Biochemist: The target is a DUF2845 domain-containing protein from Pseudomonadaceae: MQLTRNAVTLLVTAVLAVINTSAYASMRCSNGIISEGDSTLVVLDKCGEPASSQTIPPVIGANGLPQNNSVTIENWVYGPDNGASRYLKFIDGKLVKIETRR

The starting antibody Fv, numbered sequentially along each chain, is: VH: EVQLVESGGGLVQPGGSLRLSCAASGFTFSVYNMNWVRQAPGKGLEWVGQIMNKGNGYTTHYAESVKGRFTISRDDSKNSLYLQMNSLKTEDTAVYYCARLGIGEFFPAYWGQGTTVTVSS VL: DIVMTQTPLSLSVTPGQPASISCKSSQSLEGGLFGPMLNWVLQKPGQSPQRLIYEVSNRDSGVPDRFSGSGSGTDFTLKISRVEAEDVGVYYCMQYLKLYTFGQGTKLEIK

In silico complex, binder last:
């Protein structure tokens, strides 16, 4: 029995959509897993104090107004561990990016 | 209250060894990177070394003046930090502080009361 | 190693007068997206050290607004607009860009 083209397309699309929607960055830490959207407090509780951190205040544009309406950026760095460091970016206290650099 | 209490200081001869301990309470010790800082009599503060938390691989770093002679360790189950000092020199005479140094705005600093090490013939 | 040099090493001030302490680093304390990585620490007589200012210019909780920090690159300054008796002690700058290094300290006394 052959599947209809619509049924096969739905299955492939659903699988790809599930893969795409579950591709949120996450990281295993000593006290649990952190994911994009987690607060700085959740990350501190699960991963502990980073090796270094920095707060970047909003950039004031040429017109004298804050770009992106006063967003605050925080960067936290864990490691190095086995030659790799993990860079966490927060916007207004929410984790938005996890990047591993060697 | 956050407390850091150093112990194990005393008088020791040059070439000798001594082990300092620091008992932590009032905070989740395993979350934080920990440091030793010393202050020779009548002198300024000198960073001795650190041991990082588990999230940072328990990595240790040392000042050049103590590298190869001092070893920092921690036991998170006992909320304790240690400094093993070997091949002691008269220049190591100081008050030794256990500290969370506080790097950046989210990490408040705390220092213990210190323990005195005297290296003298 | 990053060397931190403070001037003056000793300062005697009449109460109510301003005080200024300079701290120079042997290399820039700017770390790309991170900077400047400099704290000020105060050790009052008979007490353990305490952090006063973090990231050059930000006062810790409970620090009076008469204390201010400024600077960039290799040159940093701590100012006290009106010195009070409780401000006596030794002030240290501390870099944390590469490990940790303290300045020599500046002893503040009241005339």
């Amino acid at each position: 029995m052959q599947l209809t083209r619509n049924a096969v397309t739905l299955l492939v699309t659903a699988v790809l959509a599930v893969i795409n929607t579950s591709a949120y960055a996450s990281m295993r830490c000593s006290n649990g897993i952190i994911s994009e959207g987690d607060s700085t407090l959740v990350v501190l509780d699960k991963c502990g104090e980073p090796a270094s951190s920095q707060t970047i205040p909003p950039v004031i544009g040429a017109n004298g107004l804050p770009q992106n309406n006063s967003v605050t950026i925080e960067n936290w760095v864990y490691g190095p561990d086995n030659g790799a460091s993990r860079y966490l970016k927060f916007i207004d206290g929410k984790l938005v990016k996890i990047e591993t650099r060697r | 209250e956050v407390q850091l209490v150093e112990s194990g200081g005393g008088l020791v001869q040059p070439g000798g060894s001594l082990r300092l301990s620091c008992a932590a309470s009032g905070f989740t010790f395993s979350v934080y990177n920990m440091n030793w800082v010393r202050q020779a009599p009548g002198k300024g503060l000198e960073w001795v070394g650190q041991i990082m938390n588990k999230g940072n691989g328990y990595t240790t770093h040392y000042a050049e003046s103590v590298k190869g002679r001092f070893t920092i360790s921690r036991d998170d189950s006992k909320n304790s930090l240690y400094l093993q000092m070997n091949s002691l020199k008269t220049e190591d005479t100081a008050v030794y502080y256990c500290a969370r140094l506080g790097i950046g705005e989210f990490f408040p600093a705390y220092w213990g009361q210190g323990t005195t090490v005297t290296v003298s013939s | 190693d990053i060397v931190m040099t403070q001037t003056p090493l000793s300062l005697s001030v009449t109460p109510g007068q301003p005080a200024s302490i300079s701290c120079k680093s042997s290399q820039s304390l700017e770390g790309g997206l991170f900077g400047p990585m400099l704290n000020w620490v105060l050790q009052k007589p008979g007490q353990s050290p305490q952090r006063l200012i973090y990231e050059v210019s930000n006062r810790d909780s409970g620090v009076p607004d008469r204390f201010s920090g400024s600077g960039s690159g290799t040159d940093f300054t701590l100012k006290i607009s009106r010195v009070e008796a409780e401000d006596v002690g030794v002030y240290y700058c501390m870099q944390y860009l590469k490990l940790y290094t303290f300045g020599q300290g500046t002893k503040l006394e009241i005339k």

Structural biologist: Every structure and outcome here is a computed prediction, with no measurement behind it.

Biochemist: Writing H: for heavy chain and L: for light, the first step is N to D at position H:53 and N to S at H:56, both in CDR-H2. What is the net effect on binding?

Structural biologist: A predicted net loss. Both asparagines hydrogen-bond to the backbone of target E49, and H:N56 also to that of target G79. The variant cannot be placed confidently. Aspartate may sit poorly beside backbone carbonyls, but either mutation could be responsible.

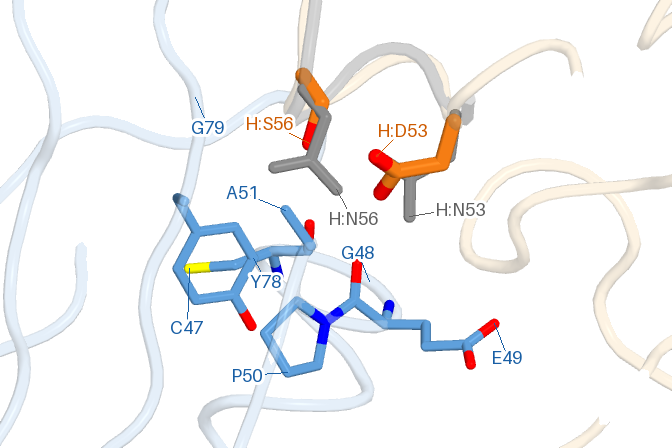
N to D at H:53 and N to S at H:56, overlaid on the parent pose near target E49 and G79, with old side chains gray, new ones orange and target residues blue. The close-ups each come from a single predicted structure, whose polar contacts are dashed; the description keeps to bonds found in a majority of the models.

Biochemist: With N to R at position H:33 in CDR-H1 and G to N at L:35 in CDR-L1, is binding tightened or loosened?

Structural biologist: Loosened, going by the prediction. H:N33 lies against target E49 and hydrogen-bonds with E49 and P50, while L:G35 grazes target Q54. Arginine may be too long for that site, though there is no reliable pose to check.

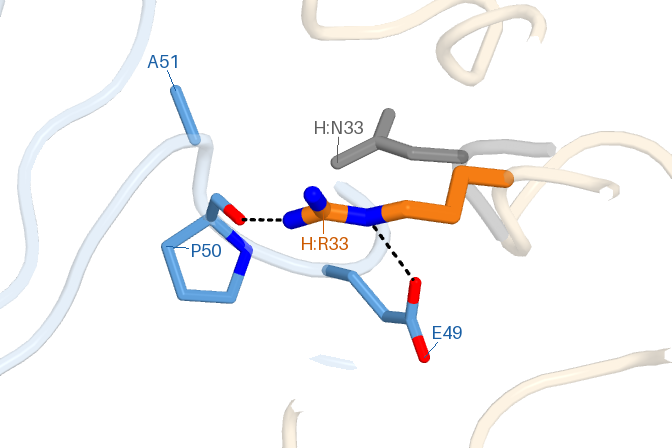
N to R at H:33, with target E49, P50 and A51.

Biochemist: What affinity change is expected for T to Q at position H:59 in CDR-H2 and F to Y at L:34 in CDR-L1?

Structural biologist: A predicted decrease. H:T59 has no stable contact, whereas L:F34 rests on target S53, Q54, N75 and V77. An added hydroxyl might be awkward there, but the variant's placement is uncertain.

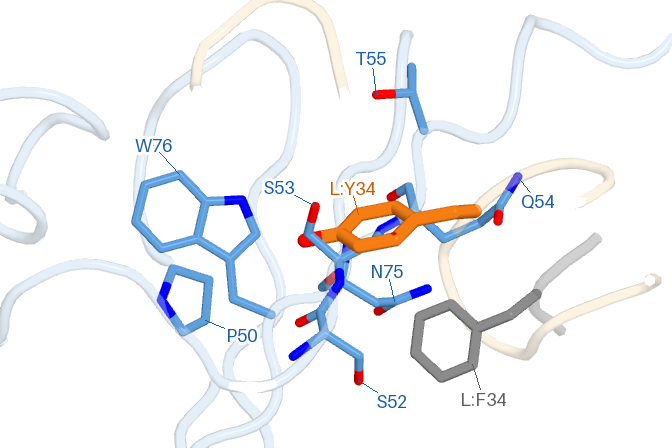
F to Y at L:34, overlaid on the parent pose near target S53, Q54 and N75.

Biochemist: I only have budget for variants that improve binding. Does N to L at position H:53 with G to E at H:55, in CDR-H2, qualify?

Structural biologist: It doesn't; predicted binding goes down. Leucine cannot make asparagine's hydrogen bond to the target E49 backbone, and glutamate adds bulk and charge where glycine skims target C47 and Y78. Without a trustworthy pose, both explanations remain inferences.

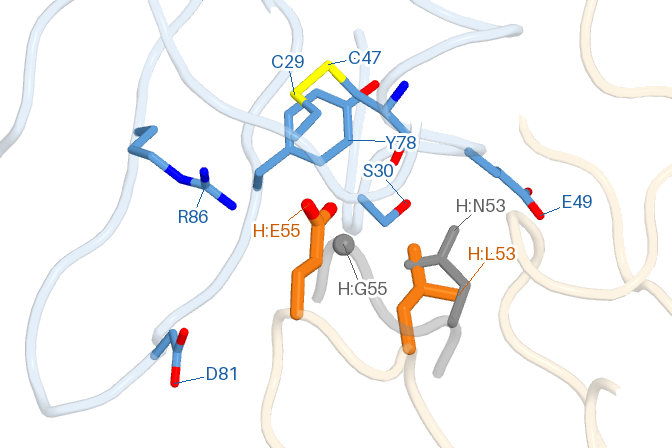
N to L at H:53 and G to E at H:55, overlaid on the parent pose near target C47, E49 and Y78.

Biochemist: What is the net effect of Y to F at position H:32 and N to H at H:33, in CDR-H1?

Structural biologist: A net loss in computed binding, so the starting design remains the parent sequence. Both original residues lean on target E49. Histidine may fail to reproduce asparagine's bond to the target P50 backbone, although the new contacts are unresolved.

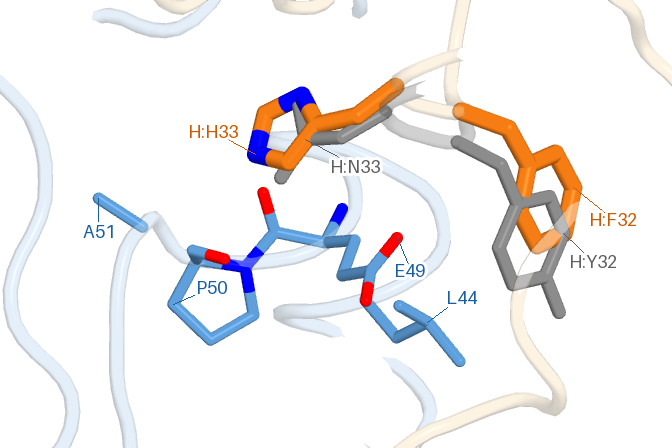
Y to F at H:32 and N to H at H:33, overlaid on the parent pose near target E49 and P50.

Biochemist: Do F to R at position H:106 in CDR-H3 and G to E at L:32 in CDR-L1 tighten or loosen binding?

Structural biologist: They tighten it in the prediction, and both enter the parent sequence. Phenylalanine simply rests against target E74; arginine forms a salt bridge with it, hydrogen-bonds to T40 and lies against T40 and W76. L:E32 forms a salt bridge with target R101, where glycine has no steady contact. H:N33 stops packing against target E49, but the complementary charges plausibly outweigh that.

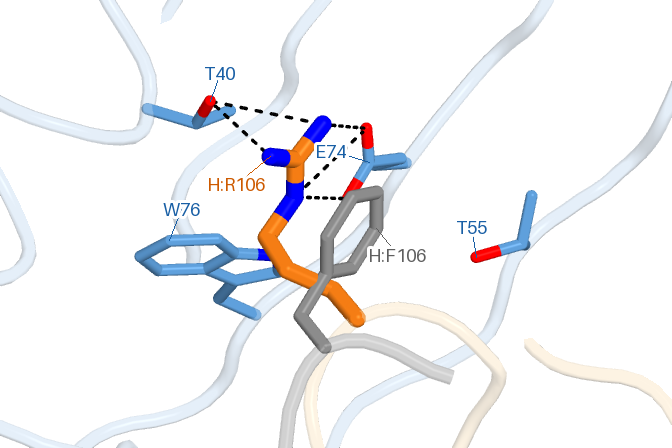
F to R at H:106, with target T40, E74 and W76.

Biochemist: What is the expected affinity change for F to Y at position L:34 with Y to F at L:100 in CDR-L3?

Structural biologist: A modelled decrease. L:Y34 keeps target Q54 and bonds to it through its own backbone, but loses phenylalanine's packing against N75 and V77. L:100 loses a faint touch on target A51. Both variants carrying L:Y34 fare worse, though neither isolates it.

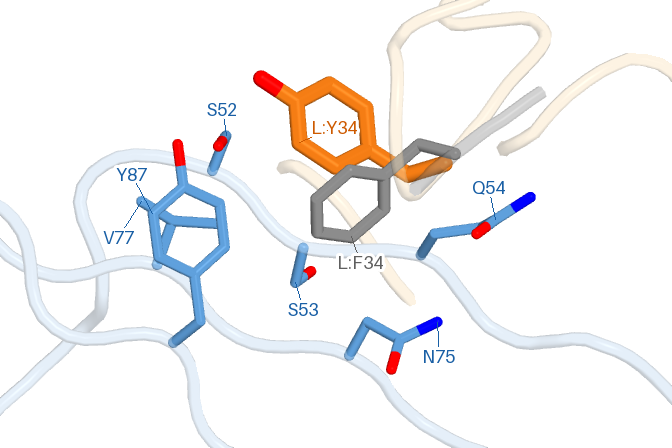
F to Y at L:34, with target Q54, N75 and V77.

Biochemist: Does N to S at position H:53 with G to N at L:35 earn a place in my budget?

Structural biologist: It does; predicted binding rises sharply, and both mutations are carried forward. H:N53 packs against target G48 and bonds to the E49 backbone, while serine only brushes that stretch. L:35 trades a backbone hydrogen bond with target Q54 for a glancing contact. L:F34 gains target I56 but loses V77, and L:L33 leaves target R101. These contacts don't explain the gain.

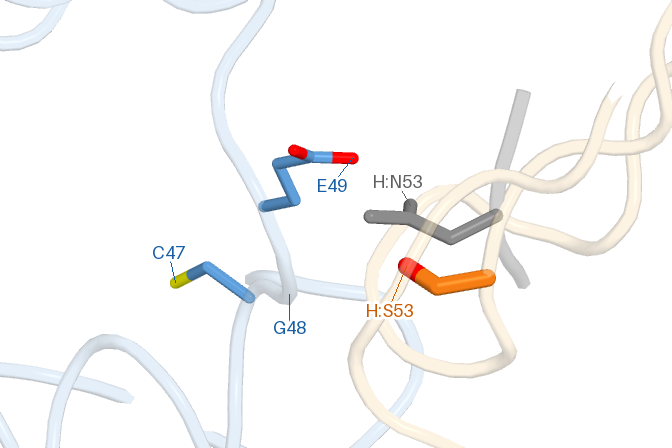
N to S at H:53, with target C47, G48 and E49.

Biochemist: What is the net effect when the parent sequence takes G to S at position H:104 in CDR-H3 and E to Y at L:55 in CDR-L2?

Structural biologist: A predicted net gain, making this the parent sequence. Serine hydrogen-bonds to target S53, which glycine only grazes. Tyrosine exchanges glutamate's contact with target Q54 for packing against S53 and a bond to its backbone. L:E32 picks up target V77, S85 and Y87, while some heavy-chain contacts with E49 and T40 lapse. Holding S53 from both chains may be what helps.

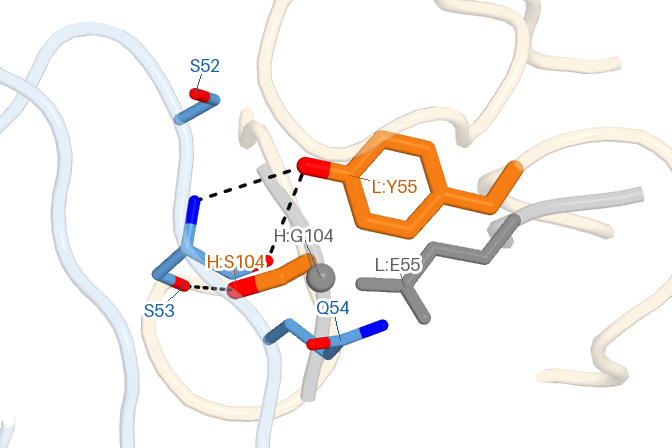
G to S at H:104 and E to Y at L:55, with target S52, S53 and Q54.

Biochemist: With K to G at position H:54 in CDR-H2 and R to H at H:106, is binding tightened or loosened?

Structural biologist: Loosened, as modelled. Lysine lies against target N31, which glycine hardly reaches. Histidine keeps a hydrogen bond to target E74 but loses the salt bridge. Being shorter and mostly neutral, it is probably a poorer partner for that carboxylate.

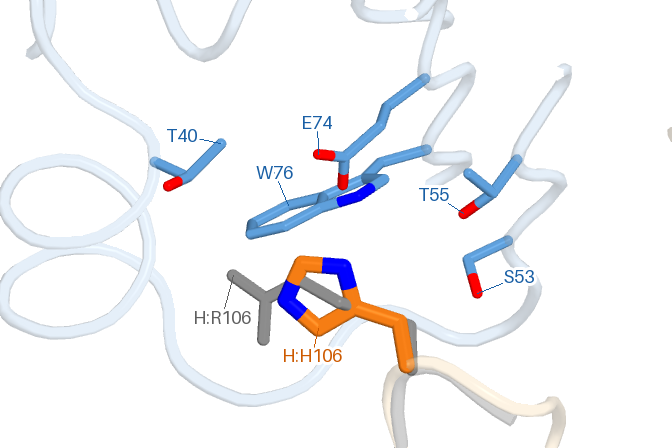
R to H at H:106, with target T40, E74 and W76.

Biochemist: What affinity change should I expect from N to S at position H:33 and G to F at H:55?

Structural biologist: A large predicted decrease. H:S33 retains the backbone bond to target E49. Phenylalanine spreads over target S30, N31 and K46 through G48, but glycine's backbone bond with S30 disappears, as do H:N56's bonds to target C47 and E49. The added bulk seems to disrupt the loop's hydrogen bonding.

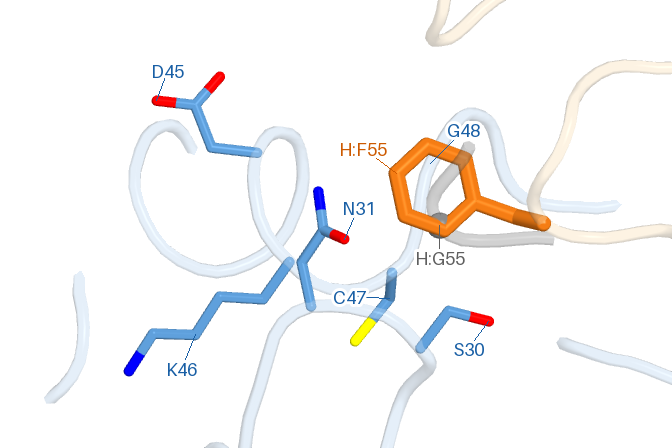
G to F at H:55, with target S30, N31, K46, C47 and G48.

Biochemist: If I pay only for better binding, does I to Y at position H:103 in CDR-H3 with E to S at L:32 qualify?

Structural biologist: It doesn't; computed binding falls. Tyrosine keeps isoleucine's contacts with target P50 and S52, adds E49, A51 and S53, and bonds to the P50 backbone. However, serine loses glutamate's packing against target V77 and Y87 and its bonds to S85 and Y87, which may cost more than tyrosine offers.

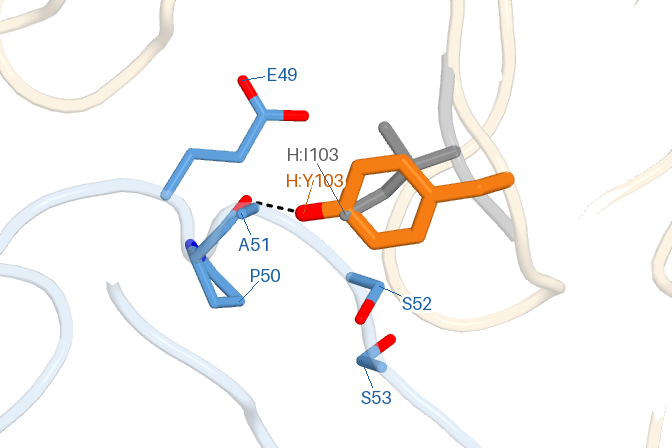
I to Y at H:103, with target E49 through S53.

Biochemist: What is the net effect of Y to N at position H:32 and S to I at H:104?

Structural biologist: A large net loss in predicted binding. Asparagine scarcely reaches target E49, where tyrosine packs. Isoleucine gives up serine's bond to target S53 and settles against L44, P50 and W76. The pose shifts, and CDR-H2 loses its backbone bonds to target S30. Isoleucine may be competing for the patch H:F107 occupies.

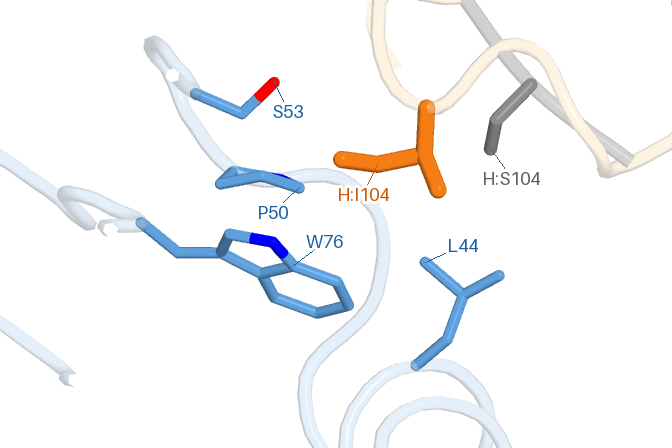
S to I at H:104, with the parent overlaid on the new pose near target L44, P50, S53 and W76.

Biochemist: Is binding tightened or loosened by F to S at position H:107 in CDR-H3 and Y to G at L:55?

Structural biologist: Greatly loosened, the prediction suggests. Phenylalanine covers target L44, E49, P50, S53 and W76; serine offers just a hydrogen bond to E49. Glycine loses tyrosine's hold on target S53. Removing both rings probably leaves the interface poorly filled.

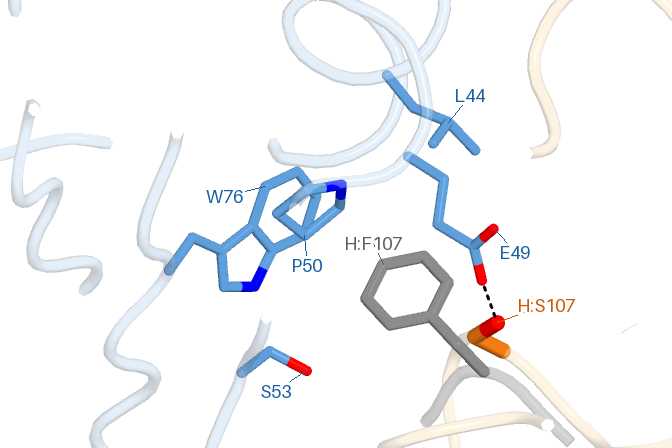
F to S at H:107, with target L44, E49, P50, S53 and W76.

Biochemist: What is the expected affinity change for I to V at position H:103 and L to D at L:33 in CDR-L1?

Structural biologist: A steep predicted decrease. H:I103 contacts target P50 and S52, and L:L33 nestles among target S52, S53, N75, V77 and Y87. No dependable pose emerges, but burying aspartate there would likely be costly, and valine may reduce packing too.

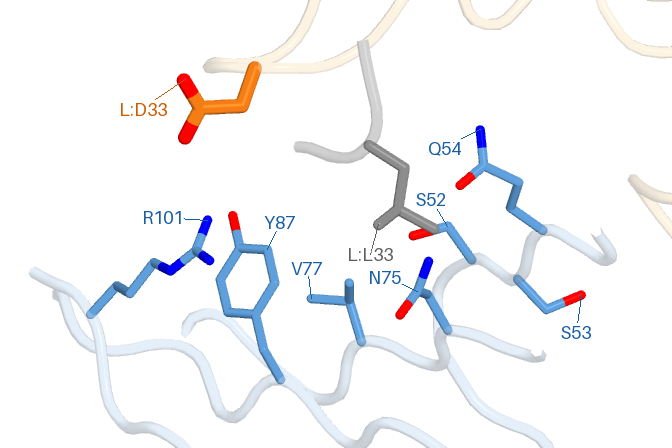
L to D at L:33, overlaid on the parent pose near target S52, N75, V77 and Y87.

Biochemist: Which design comes out best overall?

Structural biologist: The one with H:S53, H:S104, H:R106, L:E32, L:N35 and L:Y55. It has a confidently modelled interface and is predicted to bind far better than the start: VH: EVQLVESGGGLVQPGGSLRLSCAASGFTFSVYNMNWVRQAPGKGLEWVGQIMSKGNGYTTHYAESVKGRFTISRDDSKNSLYLQMNSLKTEDTAVYYCARLGISERFPAYWGQGTTVTVSS VL: DIVMTQTPLSLSVTPGQPASISCKSSQSLEGELFNPMLNWVLQKPGQSPQRLIYYVSNRDSGVPDRFSGSGSGTDFTLKISRVEAEDVGVYYCMQYLKLYTFGQGTKLEIK

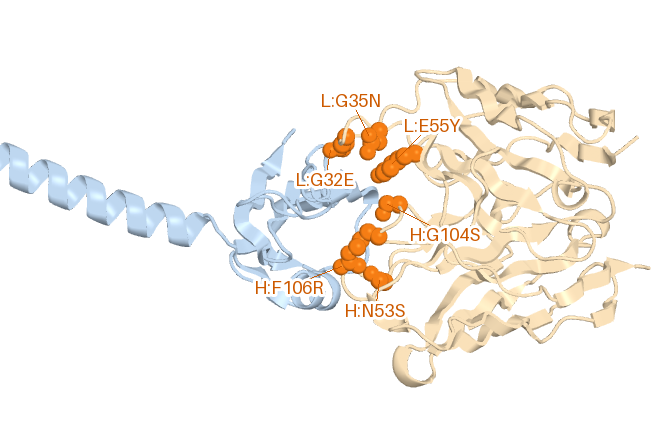
The final complex, with the target pale blue, the binder pale orange and side chains that differ from the start as orange spheres.

Biochemist: So what does this target want from a binder?

Structural biologist: The predictions favor an aromatic ring at H:107 over target L44, P50 and W76, with aliphatic side chains at H:103 and L:33. Around these, they favor arginine at H:106 for target E74, serine at H:104 and tyrosine at L:55 for target S53, and glutamate at L:32 for target S85 and Y87. H:V31, H:Y32, H:N33 and H:N56 hold the target's E49 region, with serine at H:53 nearby, while glycines at H:55 and H:57 bond to target S30.

Because the mutations come in pairs, individual preferences are inferred. Still, the predictions argue against bulk at H:33, H:55 or H:104, tyrosine at L:34, negative charge at L:33, and stripping the rings from H:107 and L:55. They also disfavor extra packing bought at the cost of existing hydrogen bonds.